Substitutions in an antibody Fv against a Microbacterium SseB domain protein

The target was the SseB protein N-terminal domain-containing protein from Microbacterium.

Target sequence: MDTENLDNAPVLVAELDRLHADAGGAGIDGEIAVWKAATRLGVWFFINRGTDDAVVPYAVQPPGMAPVVCVYSCRERAAAAAAALGQGEDVVFGLLTPKALEYALALGERGAGGIVLDHPRIGLWTPMANVSRFGAWLVPQSAIRRVSADEA

Starting Fv, with VH and VL each numbered sequentially: VH: EVQLVESGGGLVQPGGSLRLSCAASGFSVSDYNIHWVRQAPGKGLEWVARINPELGKIRYADSVKGRFTISADTSKNTAYLQMNSLRAEDTAVYYCARIGSGDHGLVPGFRYWGQGTLVTVSS VL: DIQMTQSPSSLSASVGDRVTITCRASQDDPNVGFKVIAWYQQKPGKAPKLLIYWNSHLQSGVPSRFSGSGSGTDFTLTISSLQPEDFATYYCQQLYNPPFTFGQGTKVEIK

Co-folded model of the target and the binder:
């Protein structure tokens, strides 16, 4: 929650769209490529449905499934989703990706069954069991291109 | 010891104005949202507004939007509710409230409440 | 806005009874996966007291005879064995979609 001035480089965010489009007929290998690229972003963004000091993250719940937490690849995509919920961009918060993974996994204790990327734009979801393995894809934060929120 | 103390309630005519205060002690208002919740006589609780004093983020219930203004003065550790264009249906005890903490930090639920201050809007 | 409807509006019970109060959200929005409720007890002339947060977590200092459960649109507060100090009005509150609305309340009276 201390990433108010950070965003992902736009070229890295656009790469997610390209990988997702390529994955449309590629099956599990295509989905892995998208999540690996997402995990190598510097920041993941979330939407707070609760208070600023007691966060309730936005999640969707497909029929018959546990809640799936919405994760966004940039502030603009999170803000667009928040606007669709009738909320301002002030409900968007970011976490550095290693902390974002810890946070998402901890939400499993609160009933989350997985995460979904850039809902509804990309909408690729994955079970929490898979998220527990994403840590192997992390790279040092110093190696990741990031921008200030002003530049994005 | 966390405490919230409301003041400023009273009798006012319809169309009038009143300012409520919520004096905090045991914590800094800059670190928490301060909420206002009201309760009409013999009725249930109604959430009214909140402020995050540090970030200046504010939300209102539709029933008061445009008539009430929530604010905070961090130097006095106090939140305020300015109520304008008052109506009979605004008659209530007004509480200020703050969230509490659980094992792993702050949690959604109002742990701390003031004693309330009565606002009566009547001719 | 989400309306929270409690049932029953009032009930009479004896010491030792099991009491169940329900709270239903007016909308089942499938795009809102975390639906977060708190429960409060209020005695006449007093401010509300938090009992349960995040649907089922017992606030520190609240007796273990109180429990919360539920998900989706339906939530329940249970008092497993009613005590004399439990005669009060109980409110639910949703904390996942501003404005953070309360139920209309359930009054628990001595029989």
């Amino acid at each position: 929650m201390d990433t108010e001035n950070l965003d992902n480089a736009p070229v890295l965010v656009a790469e997610l769209d390209r990988l997702h489009a390529d994955a449309g007929g590629a099956g599990i290998d295509g989905e892995i490529a998208v999540w690996k690229a997402a995990t190598r972003l510097g920041v993941w963004f979330f939407i707070n449905r609760g208070t600023d000091d007691a966060v309730v993250p936005y999640a969707v719940q497909p029929p018959g499934m546990a809640p799936v937490v919405c994760v966004y690849s940039c502030r603009e995509r999170a803000a667009a989703a928040a606007a669709a919920l009738g909320q301002g961009e002030d409900v968007v918060f970011g976490l550095l990706t290693p902390k974002a993974l810890e946070y998402a996994l901890a939400l499993g204790e609160r009933g989350a069954g997985g995460i979904v990327l850039d809902h509804p734009r990309i909408g690729l979801w994955t079970p929490m069991a898979n998220v527990s393995r994403f840590g192997a894809w992390l790279v040092p934060q110093s190696a990741i291109r990031r921008v200030s929120a002003d530049e994005a | 010891e966390v405490q919230l103390v409301e003041s400023g309630g009273g009798l006012v005519q319809p169309g009038g104005s009143l300012r409520l205060s919520c004096a905090a002690s045991g914590f800094s208002v800059s670190d928490y949202n301060i909420h206002w919740v009201r309760q009409a006589p013999g009725k249930g609780l109604e959430w009214v507004a909140r402020i995050n004093p540090e970030l200046g983020k504010i939300r209102y219930a539709d029933s008061v939007k445009g008539r009430f203004t929530i604010s905070a003065d961090t130097s006095k550790n106090t939140a305020y509710l300015q109520m304008n264009s008052l109506r009979a249906e605004d008659t209530a005890v007004y509480y200020c409230a703050r969230i509490g903490s659980g094992d792993h930090g702050l949690v959604p639920g109002f742990r701390y409440w003031g004693q309330g201050t009565l606002v009566t809007v009547s001719s | 806005d989400i309306q929270m409807t409690q049932s029953p509006s009032s009930l009479s019970a004896s010491v030792g009874d099991r009491v169940t109060i329900t709270c239903r959200a007016s909308q089942d929005d499938p795009n809102v996966g975390f639906k977060v409720i708190a429960w409060y007890q209020q005695k006449p002339g007093k401010a509300p007291k938090l009992l349960i947060y995040w649907n089922s977590h017992l606030q520190s200092g609240v007796p273990s005879r109180f429990s919360g459960s539920g998900s989706g649109t339906d939530f329940t507060l249970t008092i497993s064995s009613l005590q004399p100090e439990d005669f009060a009005t109980y409110y639910c509150q949703q904390l996942y979609n501003p404005p953070f609305t309360f139920g209309q309340g359930t009054k628990v009276e001595i029989k």

All structures and binding effects described here were computed, and none was measured.

1. The first mutant was VH Asn33Ala/His104Phe/Val107Ala. Asn33 had packed and hydrogen-bonded with target Asp53, His104 had no steady contact, and Val107 only grazed target Ala54. Predicted binding was greatly improved, and this became the working design. The pose shifted, and Phe104 lay against target Leu95, Glu102 and Tyr103. Ala33 still touched Asp53, which now took a hydrogen bond from VH His35 and a salt bridge from VH Arg50, while Ala107 had no steady partner. An aromatic ring on a largely nonpolar patch is a plausible source of the gain, but the three substitutions were not separated.

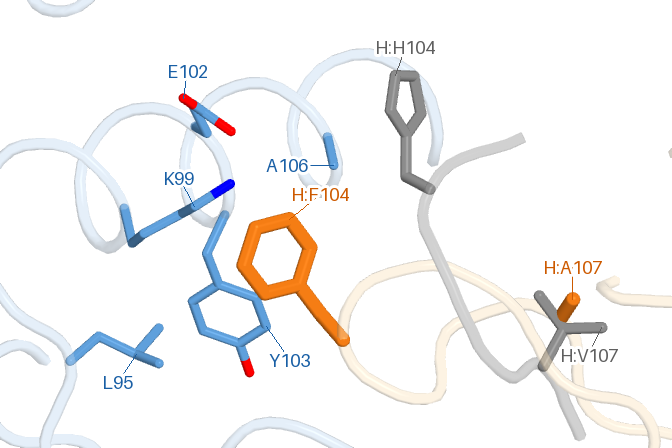
VH His104Phe and Val107Ala near target Leu95, Glu102 and Tyr103, with the old binder laid onto the new pose; old side chains are gray, new ones orange and target residues blue. Dashes in these pictures mark polar contacts in a single prediction; the discussion ignores those that don't recur across predictions.

2. In VH Lys57Arg/VL Val32Tyr, the original lysine had formed a salt bridge with target Asp90, and the valine had brushed target Arg49 and Val56. The binder was predicted to end up binding about as well as before, and neither substitution was kept. Arg57 preserved the bridge. Tyr32 packed on Arg49 and hydrogen-bonded to it, but VL Asp29 lost its salt bridge to that arginine, so one interaction may simply have replaced another.

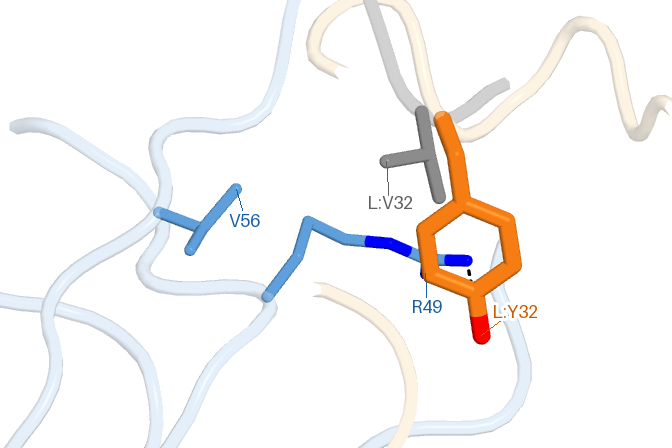
VL Val32Tyr with target Arg49 and Val56.

3. VH Arg50Gly replaced an arginine that had bridged to target Asp52 and Asp53. It was expected to lower affinity, and the arginine stayed. Glycine made no steady contact. With nothing else changed, the likely cause was the loss of a positive charge beside the adjacent carboxylates of this target loop.

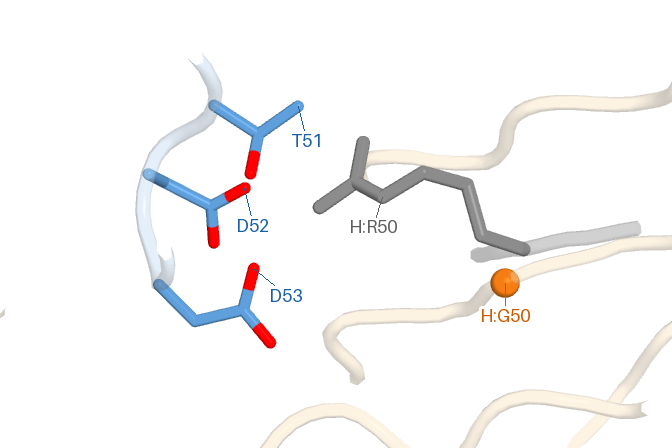
VH Arg50Gly with target Thr51, Asp52 and Asp53.

4. VH Gly105Lys/VL His57Phe altered a glycine whose backbone hydrogen-bonded to that of target Val55, and a histidine at the fringe of target Arg110. The pair was predicted to be beneficial for binding and entered the working design. Lys105 kept the backbone bond, packed on target Asp53 and Val55, and hydrogen-bonded to the backbone of Asp52. Phe57 rested on target Glu109 and Arg110, whose side chains offer a ring some aliphatic surface. Either substitution could have supplied the gain.

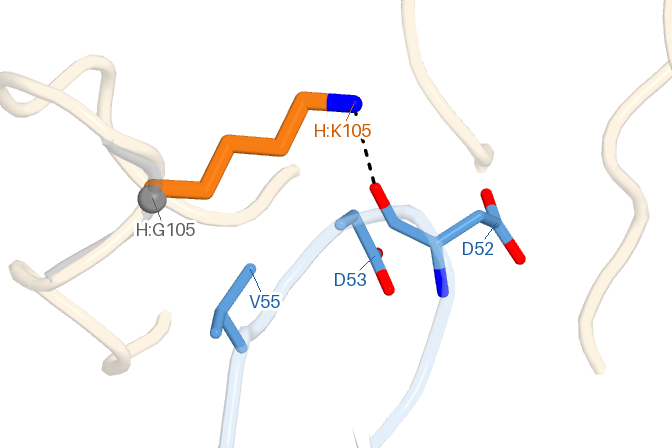
VH Gly105Lys with target Asp52, Asp53 and Val55.

5. VH Pro108Thr changed a proline that by now made only glancing contact with target Ala54. The mutant showed improved binding in the prediction and was carried forward. Thr108 itself had no steady contact, but its neighbours in CDR-H3 rearranged. Ala107 packed on target Ala54 and made a backbone hydrogen bond with Val55, and Phe104 reached target Ala106, while Lys105 gave up its side-chain contacts. Removing the proline's constraint probably let the loop settle more closely against the target backbone.

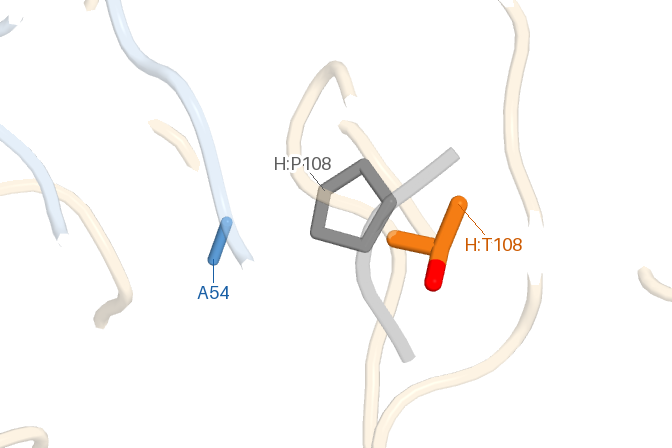
VH Pro108Thr with target Ala54.

6. VL Pro98Tyr replaced a proline that packed on target Thr51. Modelled binding was essentially unchanged, and the proline was retained. The tyrosine packed on the same threonine and found no further partner, while VL Phe100 lost touch with target Ala54. The extra bulk apparently had little to engage here.

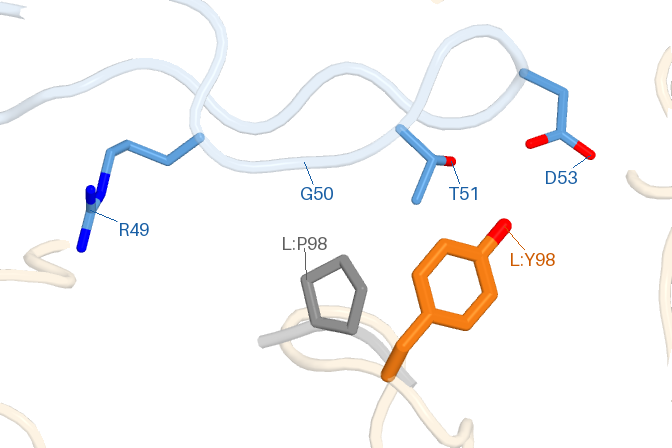
VL Pro98Tyr with target Arg49, Gly50, Thr51 and Asp53.

7. Next came VH Leu106Phe/VL Gly33Arg. The leucine had sat among target Val55, Tyr103, Leu107 and Arg110, and the glycine had shared a backbone hydrogen bond with target Ala59. Predicted binding was impaired, and the working design stood. Phe106 gained target Ala106 but lost Val55. Arg33 packed on target Ala59, Gln61 and Pro67 without the backbone bond. A poorer fit of the ring or a disturbed CDR-L1 backbone could each account for the decline.

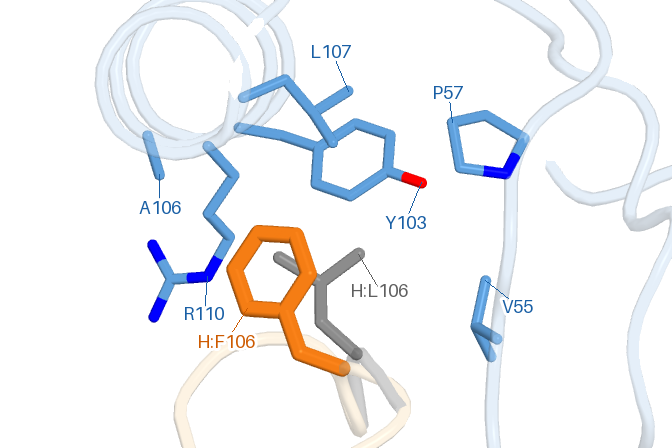
VH Leu106Phe with target Val55, Tyr103, Leu107 and Arg110.

8. VH Phe104Ile/VL Phe100His exchanged two phenylalanines, the first spread over target Met1, Leu95, Glu102, Tyr103 and Ala106, the second on target Thr51 and Ala54. The binder was predicted to bind far worse, and both phenylalanines stayed. Ile104 reached only Tyr103, His100 only Thr51, and VH Arg50 lost its bridge to target Asp53. The shrunken footprint at VH 104 suggested that a branched aliphatic group could not cover the ring's patch, although His100 may have shared the blame.

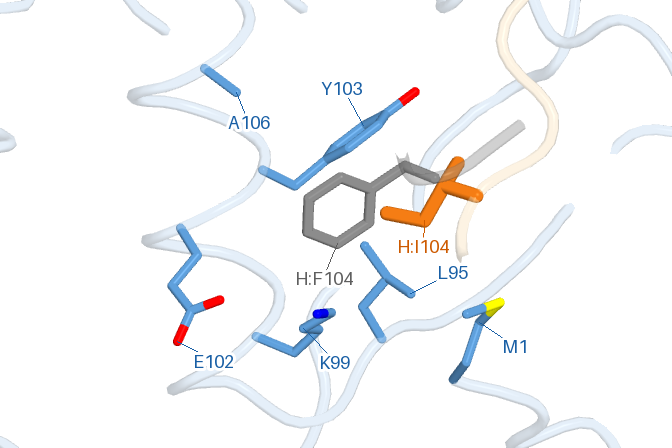
VH Phe104Ile with target Met1, Leu95, Glu102, Tyr103 and Ala106.

9. In VL Asn31Leu/Phe34Trp, the asparagine had touched target Leu85, and the phenylalanine had nestled among target Pro57, Ala59, Pro67, Val69 and Ala112. The pair was expected to lower affinity and was set aside. Leu31 lay on target Arg49 and Val56 instead. Trp34 hydrogen-bonded to the backbone of target Arg110 but no longer reached Val69. Farther away, VH Asn52 let go of target Asp52, and VH Lys57 switched from Asp90 to Asp52. The larger indole may have sat less well in this nonpolar pocket, though its effect was not isolated.

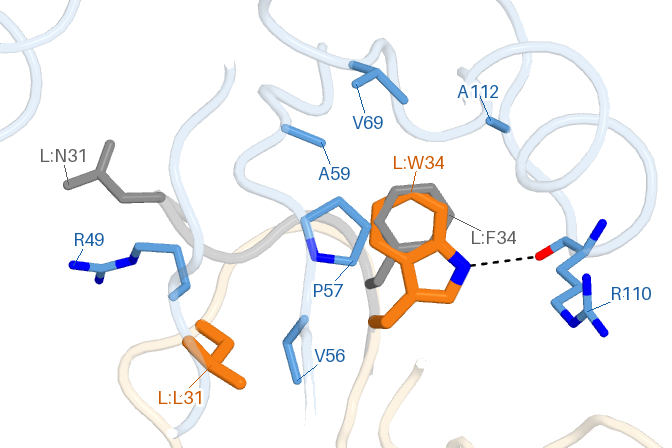
VL Phe34Trp and Asn31Leu with target Arg49, Val56, Pro57, Ala59, Val69, Arg110 and Ala112.

10. VH Leu55Lys/Ala107Val changed a leucine resting on target Asp52 and restored the starting valine where alanine had packed on target Ala54 and bonded to the Val55 backbone. This was predicted to be neutral for binding, and it was not adopted. Lys55 packed on Asp52 without forming a salt bridge. Val107 kept the backbone bond and extended its packing to target Val55 and Val56, but VH His35 lost its hydrogen bond to Asp53 and VH Arg50 its bridge to Asp52. Gains and losses may have cancelled, and the result cast doubt on Val107Ala as the source of the first mutant's gain.

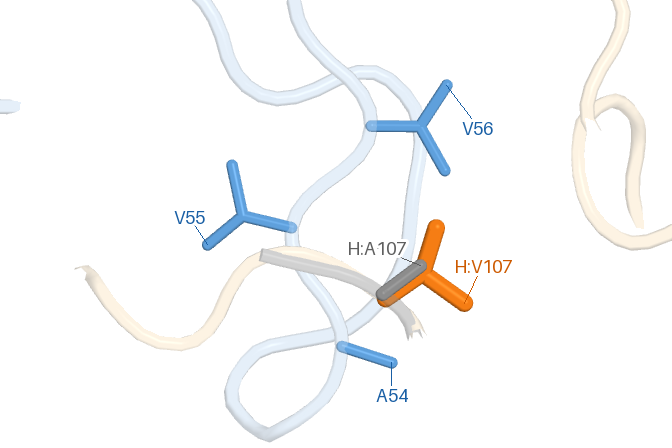
VH Ala107Val with target Ala54, Val55 and Val56.

11. VH Leu106Glu was combined with VL Phe57Trp/Pro98Ile. The leucine had occupied the site between target Val55, Tyr103, Leu107 and Arg110, the phenylalanine had lain on Arg110, and the proline on target Thr51. The mutant showed reduced binding in the model and was dropped. Glu106 formed a salt bridge with Arg110 but lost the leucine's packing. Trp57 lay on target Glu109 and Arg110, and Ile98 on Thr51, much like their predecessors. Most likely the new ion pair did not repay the lost hydrophobic contact.

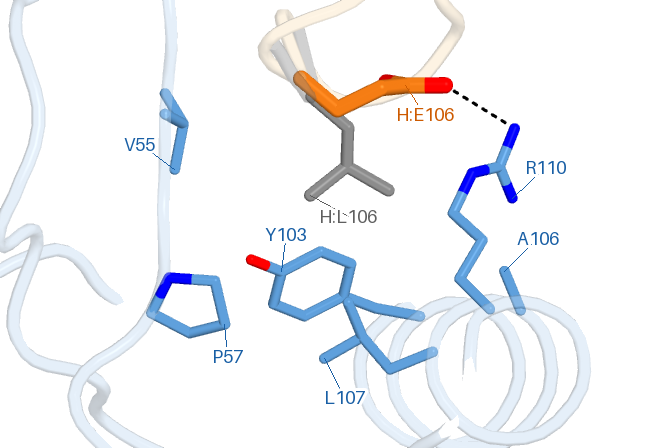
VH Leu106Glu with target Val55, Tyr103, Leu107 and Arg110.

12. VH Arg50Asn/Phe104Leu replaced both the arginine paired with target Asp52 and Asp53 and the ring on the patch around target Tyr103. Introduced into the working design, it was predicted to loosen binding greatly, so it went no further. Asn50 only skimmed Asp53, and VH His35 and Asn52 lost their hydrogen bonds to the aspartates. Leu104, like isoleucine before it, touched only Tyr103. Both substitutions probably contributed, since each repeated a loss of contacts seen earlier.

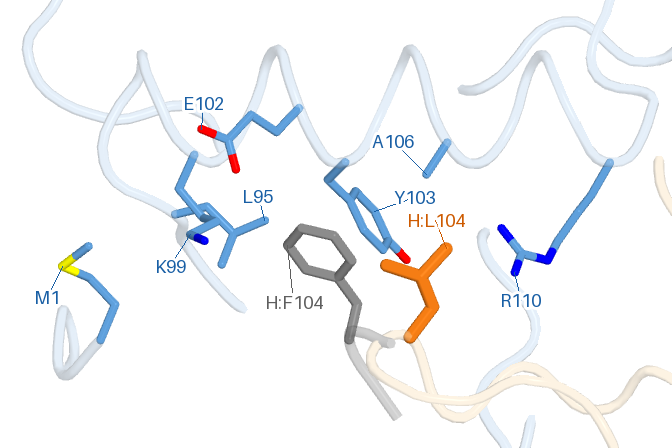
VH Phe104Leu with target Met1, Leu95, Glu102, Tyr103 and Ala106.

13. VL Phe57Arg/Tyr96Met changed the ring lying on target Arg110 and a tyrosine in slight contact with target Arg49 and Val56. Predicted binding was about the same, and the working design did not change. Arg57 still packed on Arg110 and hydrogen-bonded to the backbone of target Glu109, which perhaps offset the proximity of like charges. Met96 remained marginal, just brushing Arg49. An aromatic ring did not appear essential at either position.

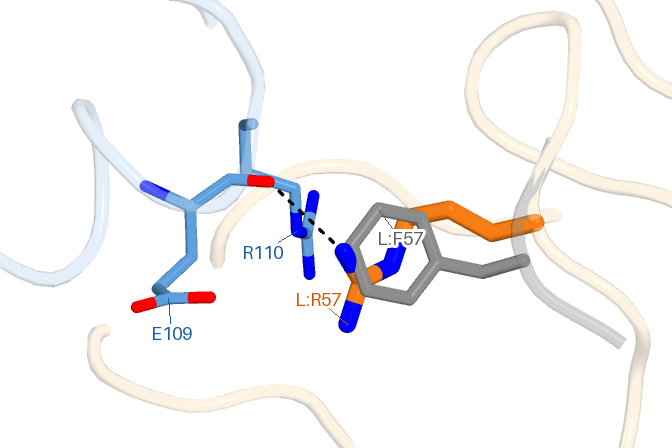
VL Phe57Arg with target Glu109 and Arg110.

14. VH Leu106Trp changed only the leucine that contacted target Val55, Tyr103, Leu107 and Arg110. The binder was predicted to bind worse, and leucine was kept. Like phenylalanine at this position, tryptophan picked up target Ala106 and lost Val55, and again VH Phe104 came off Ala106. Large rings here probably competed with Phe104 for space while failing to link Val55 to the target helix.

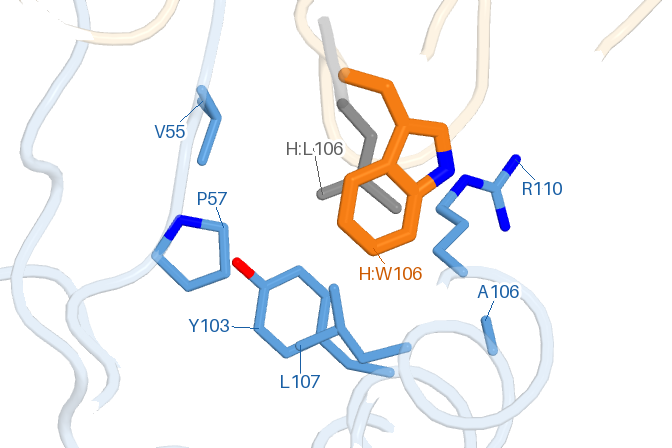
VH Leu106Trp with target Val55, Tyr103, Ala106, Leu107 and Arg110.

15. VH Leu106Val/VL Gly33Val/Phe34Gly altered that same leucine, the glycine bonded to the target Ala59 backbone, and the ring in the pocket by target Pro57 and Val69. The combination was expected to lower affinity sharply and was discarded. The mutant could not be placed on the target with confidence, so no new contacts could be read. Shortening one hydrophobic anchor, removing another and restricting the CDR-L1 backbone may together have left too little to hold the pose.

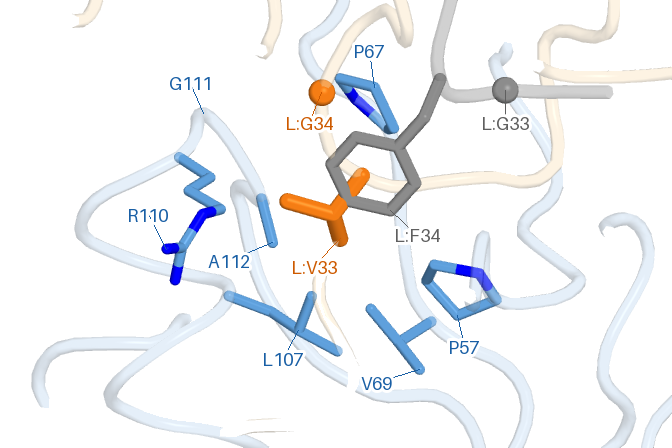
VL Gly33Val and Phe34Gly laid onto the earlier design's pose, with target Pro57, Pro67, Val69, Leu107 and Ala112.

The best design overall was mutant 5, carrying VH Asn33Ala/His104Phe/Gly105Lys/Val107Ala/Pro108Thr and VL His57Phe. It was predicted to bind far better than the starting Fv, with a confidently modelled interface.

Final sequence: VH: EVQLVESGGGLVQPGGSLRLSCAASGFSVSDYAIHWVRQAPGKGLEWVARINPELGKIRYADSVKGRFTISADTSKNTAYLQMNSLRAEDTAVYYCARIGSGDFKLATGFRYWGQGTLVTVSS VL: DIQMTQSPSSLSASVGDRVTITCRASQDDPNVGFKVIAWYQQKPGKAPKLLIYWNSFLQSGVPSRFSGSGSGTDFTLTISSLQPEDFATYYCQQLYNPPFTFGQGTKVEIK

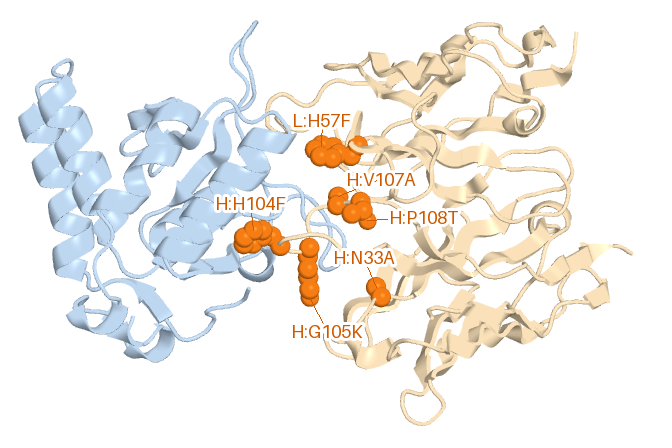
The whole final complex, with the target pale blue, the binder pale orange and side chains that differ from the start as orange spheres.

Against this target, the predictions favored three hydrophobic anchors: phenylalanine at VH 104 on the patch around target Leu95 and Tyr103, leucine at VH 106 between target Val55 and the helix bearing Leu107, and phenylalanine at VL 34 in the pocket by target Pro57 and Val69. They also favored arginine at VH 50 facing target Asp52 and Asp53, with VH His35 and Asn52 hydrogen-bonding alongside. Backbone pairing ran from VH 105 and 107 to target Val55, helped by threonine in place of proline at VH 108, and from VL Gly33 to target Ala59. VH 55, 57 and 107 and VL 32, 57, 96 and 98 seemed tolerant of the replacements tried.

The predictions argued against removing the charge at VH 50 or putting a large ring at VH 106. On the less direct evidence of combined substitutions, they also disfavored an aliphatic residue at VH 104, an acidic or shorter one at VH 106, and replacing VL Gly33 or Phe34.